Researcher: The target is human protein FAM136A: AELQQLRVQEAVESMVKSLERENIRKMQGLMFRCSASCCEDSQASMKQVHQCIERCHVPLAQAQALVTSELEKFQDRLARCTMHCNDKAKDSIDAGSKELQVKQQLDSCVTKCVDDHMHLIPTMTKKMKEALLSIGK

The starting nanobody, numbered sequentially like the target, is: EVQLVESGGGLVQAGGSLRLSCAASGFTSDLYYMYWYRQAPGKQRVVVASIDFLGSTKYSNSVKGRFTISRDNAKNTVYLQMNSLKPEDTAVYYCARRDLADLVYEYHWGQGTQVTVSS

Modeller: All structures and binding effects described here come from computational prediction, not laboratory measurement.

Researcher: How does the binder fare with Phe53→Gln/Asp102→Tyr/Tyr105→Asn?

Modeller: Phe53 rests against target Val16, Thr68 and Leu71, while Asp102 and Tyr105 contact target Gln75. The mutant is predicted to be tolerated, without displacing the starting design. It docks differently: Gln53 meets target Gln64, Tyr102 meets Gln9, and Asn105 hydrogen-bonds to Gln75. That shift obscures each swap's effect.

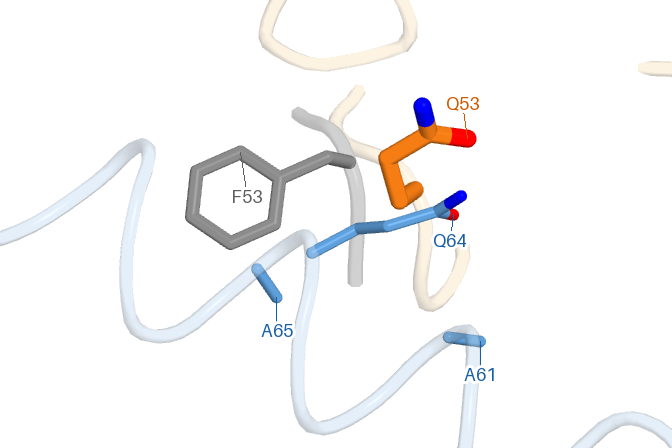
Phe53→Gln near target Ala61, Gln64 and Ala65, with the old binder overlaid on the new pose (old side chain gray, new orange, target blue). These views use one predicted model apiece and draw its polar contacts as dashes; the text counts only contacts that most of the models share.

Researcher: What about Ala101→Tyr alone?

Modeller: Ala101, in the CDR3 loop, sits against target Val8 and Val12. The swap is predicted to be severely damaging. No reliable binding pose emerges, probably because the ring is too bulky for that spot.

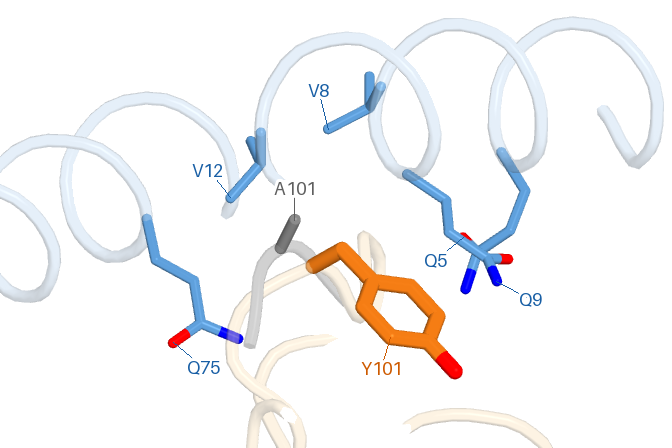
Ala101→Tyr with target Val8, Gln9 and Val12.

Researcher: And Phe53→Leu/Asp102→Ser/Tyr105→Pro?

Modeller: The old residues again touch the target's Val16, Thr68 and Leu71 patch and its Gln75. Predicted binding is about level, so the starting design stays. Leu53 only grazes the patch, Ser102 hydrogen-bonds to target Gln75, and Pro105 meets Ala79. A new salt bridge from binder Arg98 to target Asp76 may offset the looser packing.

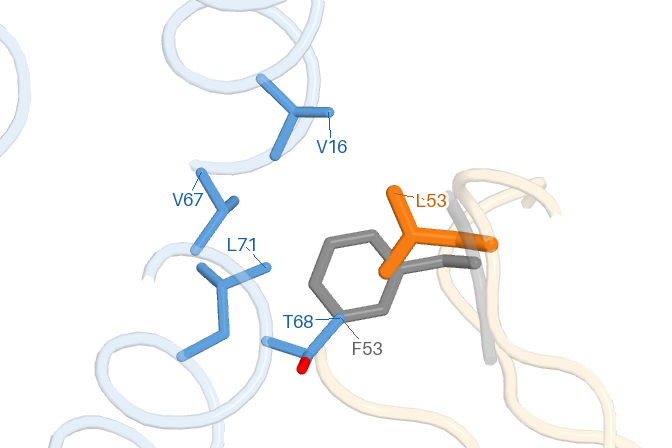
Phe53→Leu with target Val16, Thr68 and Leu71.

Researcher: What does Ala101→Leu/Tyr105→Arg/Glu106→Tyr do?

Modeller: Ala101 touches the two target valines and Tyr105 touches Gln75, while Glu106 has no stable partner. This combination is predicted to be damaging. Leu101 reaches more of the target, including Gln9 and Phe74, Arg105 lies on Ala79 and Met83, and Tyr106 stays free. However, binder Phe53 loses target Thr68 and Leu103 loses Gln4, so bulk at 101 may unsettle the surrounding fit.

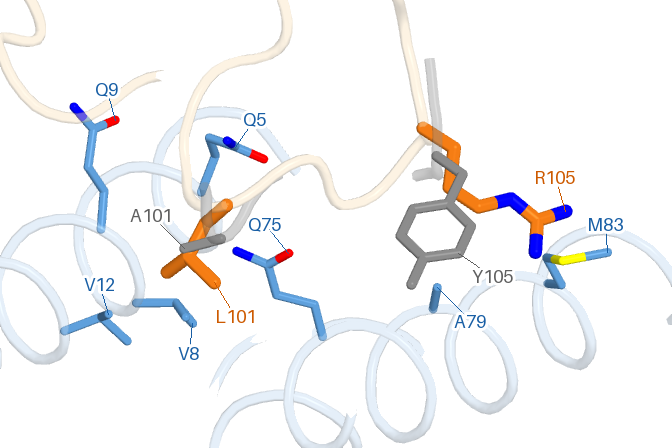
Ala101→Leu/Tyr105→Arg with target Val8, Val12, Ala79 and Met83.

Researcher: How about Tyr33→Lys/Phe53→Trp/Arg98→Asp?

Modeller: Tyr33 hydrogen-bonds to target Glu72, Arg98 forms a salt bridge with it, and Phe53 covers the neighbouring patch. The prediction is heavily damaging, with no dependable pose. Aspartate at 98 could repel that glutamate, though the other swaps may share the blame.

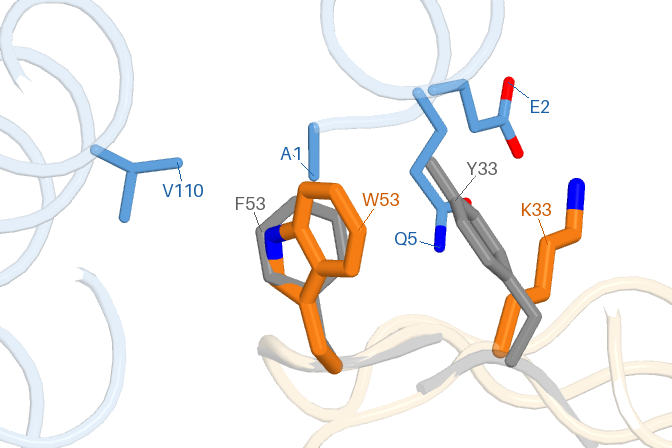
Phe53→Trp/Tyr33→Lys near target Ala1, Glu2, Gln5 and Val110, with the old binder overlaid on the new pose.

Researcher: What happens with Phe53→Leu/Leu54→Phe/Ala101→Ser?

Modeller: Leu54, in CDR2, contacts target Gln64 and Val67, while Phe53 and Ala101 occupy their largely nonpolar patches. This mutant is predicted to be advantageous and becomes the best design so far. Leu53 keeps target Thr68, and Phe54 extends to Ile24 and Thr68. Ser101 touches target Gln9 and makes a backbone hydrogen bond to Gln5. Both loops may sit better, but no single swap can take the credit.

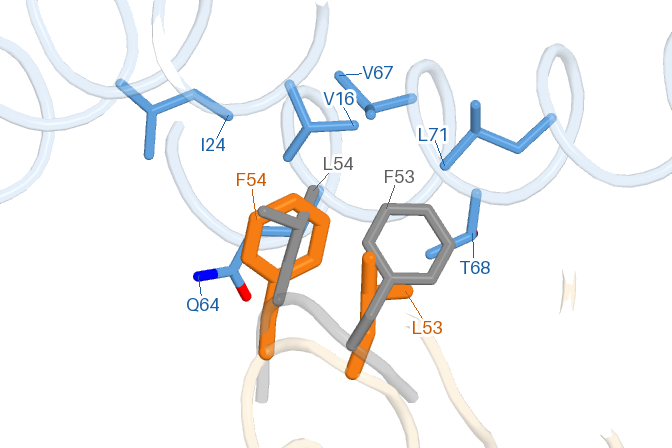
Leu54→Phe/Phe53→Leu with target Ile24, Gln64, Val67 and Thr68.

Researcher: From there, what of Leu53→Ser/Val104→Met/Tyr105→Leu?

Modeller: Leu53 rests on target Thr68, while Val104 and Tyr105 skim the helix around Gln75 and Ala79. These swaps are predicted to be strongly damaging. Met104 and Leu105 both reach target Met83, but Ser53 disengages, and binder Thr28 and Ser29 lose hydrogen bonds to target Gln9 and Glu13. The new CDR3 packing may come at the other loops' expense.

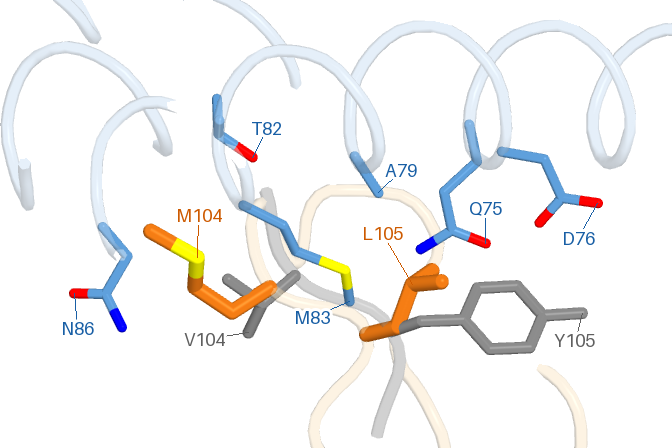
Tyr105→Leu/Val104→Met with target Gln75, Ala79, Thr82 and Met83.

Researcher: And Tyr33→Ile/Met34→Ala/Thr57→Ala?

Modeller: Tyr33, in CDR1, hydrogen-bonds to target Glu72; the other two make no lasting contact. The prediction is slightly advantageous, making this the best design so far. Ile33 lies against target Thr68 and Glu72, and neither alanine engages. Binder Asp52 regains a hydrogen bond to target Thr68 and Leu53 reaches Val16, though CDR1 loses hydrogen bonds. The smaller residue at 33 may let CDR2 settle closer.

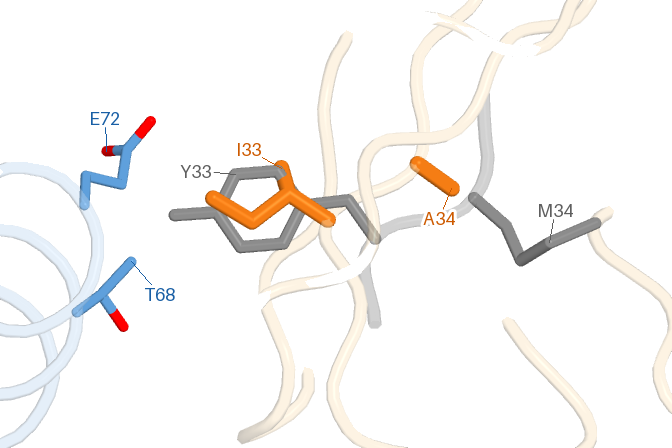
Tyr33→Ile/Met34→Ala with target Thr68 and Glu72.

Researcher: What comes of Asp52→Ser/Ser56→Gly/Asp99→Asn?

Modeller: Asp52 hydrogen-bonds to target Thr68, while Ser56 brushes Gln64 and Asp99 brushes Gln75. The mutant is predicted to be tolerated, but is not kept. Ser52 touches Thr68 without that bond, Gly56 remains marginal, and Asn99 gains a backbone hydrogen bond to Gln75. Gains and losses plausibly cancel.

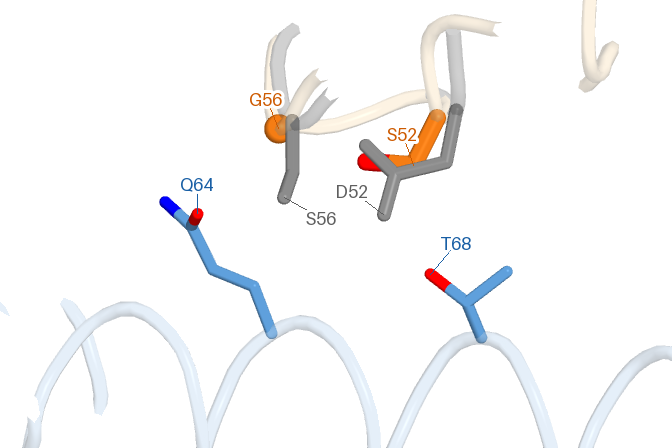
Asp52→Ser/Ser56→Gly with target Gln64 and Thr68.

Researcher: What about the reversal Phe54→Leu?

Modeller: Phe54 currently lies on target Gln64 and Val67. The swap is predicted to be neutral, and phenylalanine stays. Leucine keeps both contacts and adds a backbone hydrogen bond to Gln64, suggesting that the ring is dispensable.

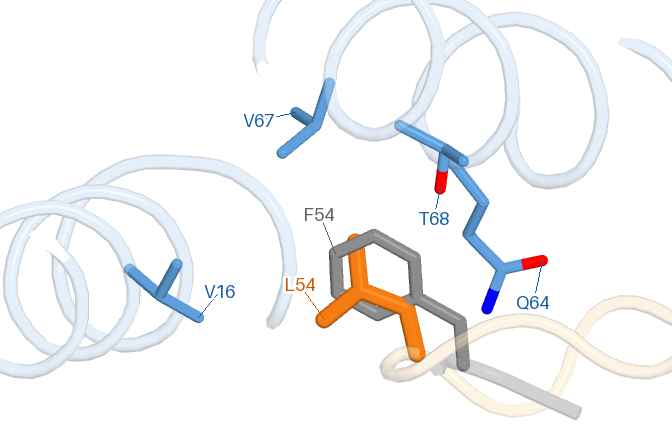
Phe54→Leu with target Gln64 and Val67.

Researcher: And Tyr105→Val?

Modeller: Tyr105 now hydrogen-bonds to target Glu72 and leans on Gln75 and Asp76. Valine is predicted to be advantageous, giving a new best design so far. It touches only Gln75, but binder Ser29, Leu53 and Phe54 gain packing on target Gln9, Leu71 and Val16, respectively. Removing the ring may help the other loops seat.

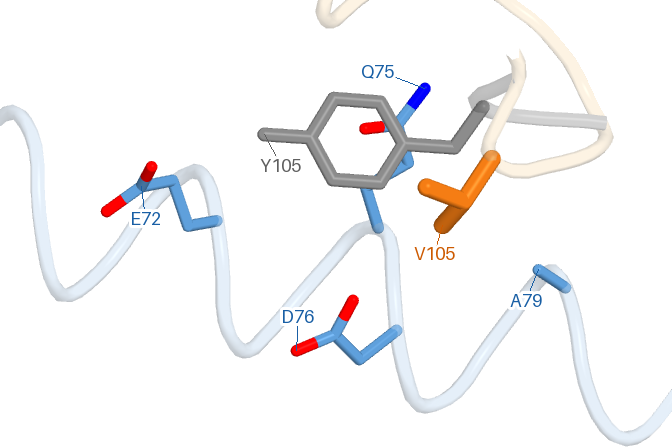
Tyr105→Val with target Glu72, Gln75 and Asp76.

Researcher: How does Val105→Arg compare?

Modeller: Replacing valine, which touches target Gln75, is predicted to be tolerated, without an advantage, so valine stays. Arg105 forms a salt bridge with target Asp76, while binder Asp52 loses its hydrogen bond to Thr68. The charge pair may only repay that loss and the cost of shedding water.

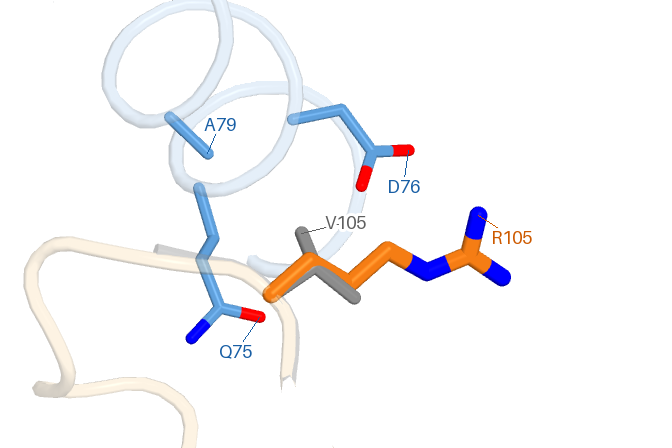
Val105→Arg with target Gln75, Asp76 and Ala79.

Researcher: What about Ser56→Gly/Ser101→Pro/Val105→Pro?

Modeller: Ser56 grazes target Gln64, Ser101 touches Gln9, and Val105 touches Gln75. Together the swaps are predicted to be damaging. Gly56 loses contact, Pro101 adds target Val8 and Val12, and Pro105 moves to Ala79 and Met83. Binder Ile33 loses its packing on target Thr68, and Asp52 its hydrogen bond there. A stiffer CDR3 may tilt the binder away.

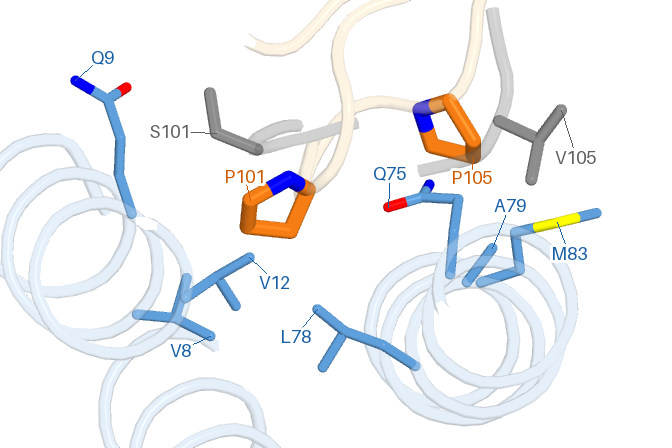
Ser101→Pro/Val105→Pro with target Val8, Val12, Ala79 and Met83.

Researcher: And Leu31→Ala/Arg98→His/Val105→Tyr?

Modeller: Leu31 covers target Gln9, Val12 and Glu13, Arg98 pairs with Glu72 and Asp76, and Val105 touches Gln75. The predicted effect is damaging. Ala31 scarcely reaches target Val12, His98 keeps only a hydrogen bond to Gln75, and Tyr105 contacts Asp76, Ala79 and Met83. Lost salt bridges, lost packing and the returning tyrosine could each contribute.

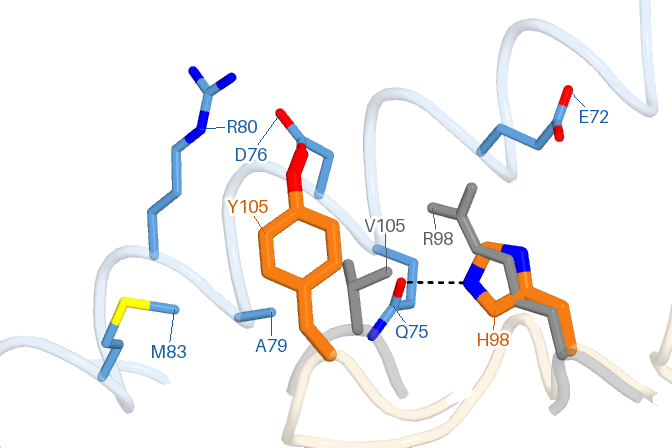
Val105→Tyr/Arg98→His with target Glu72, Gln75, Asp76 and Met83.

Researcher: What does Leu53→Thr do?

Modeller: Leu53 sits against target Val16, Thr68 and Leu71. Threonine is predicted to be tolerated, though leucine is retained. Thr53 makes no stable contact, and binder Arg98 loses its salt bridge to target Glu72. New contacts from binder Ser29, Leu31 and Ser101 may compensate, but the contacts alone do not clearly explain the result.

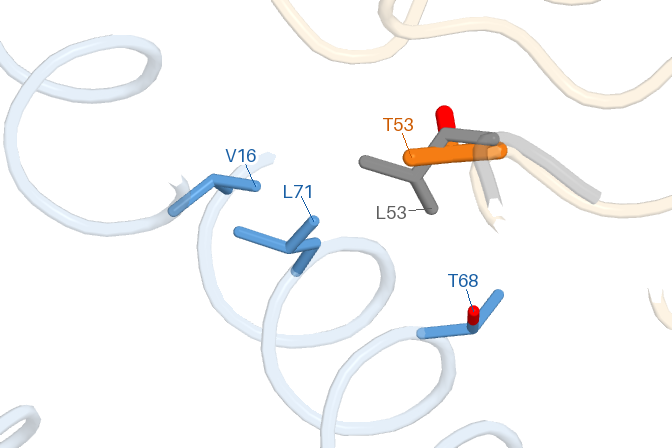
Leu53→Thr with target Val16, Thr68 and Leu71.

Researcher: Which design is best overall?

Modeller: The one carrying Tyr33→Ile/Met34→Ala/Phe53→Leu/Leu54→Phe/Thr57→Ala/Ala101→Ser/Tyr105→Val. It is predicted to be far better than the start, with a confidently modelled interface. Its sequence is: EVQLVESGGGLVQAGGSLRLSCAASGFTSDLYIAYWYRQAPGKQRVVVASIDLFGSAKYSNSVKGRFTISRDNAKNTVYLQMNSLKPEDTAVYYCARRDLSDLVVEYHWGQGTQVTVSS

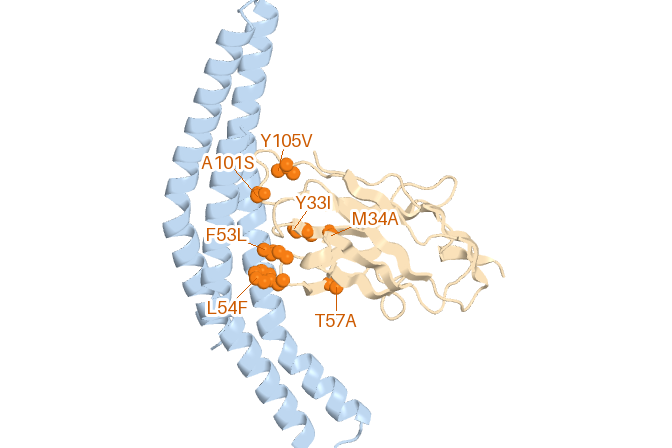
The final complex, with the target pale blue, the binder pale orange and side chains that differ from the start as orange spheres.

Researcher: What does this target want from a binder?

Modeller: The predictions favor nonpolar packing across its helices: binder Leu31 on target Val12, Ile33 on Thr68, phenylalanine or leucine at 54 on Gln64 and Val67, Leu100 on Leu71, and Leu103 on Val8, though those last two leucines are never varied. Binder position 53 accepts several side chains. The polar core appears to be binder Arg98 facing target Glu72 and Asp76, supported by CDR3 backbone hydrogen bonds to Gln75.

They also favor a small residue such as serine or alanine at binder position 101, and valine or arginine over tyrosine at 105. They argue against tyrosine at 101 and, on the less certain evidence of combined swaps, against removing the positive charge at 98 or placing prolines at both 101 and 105. Extra packing toward target Met83 appears only in mutants predicted to be damaging, so keeping all three loops seated seems to matter more than adding contacts to one.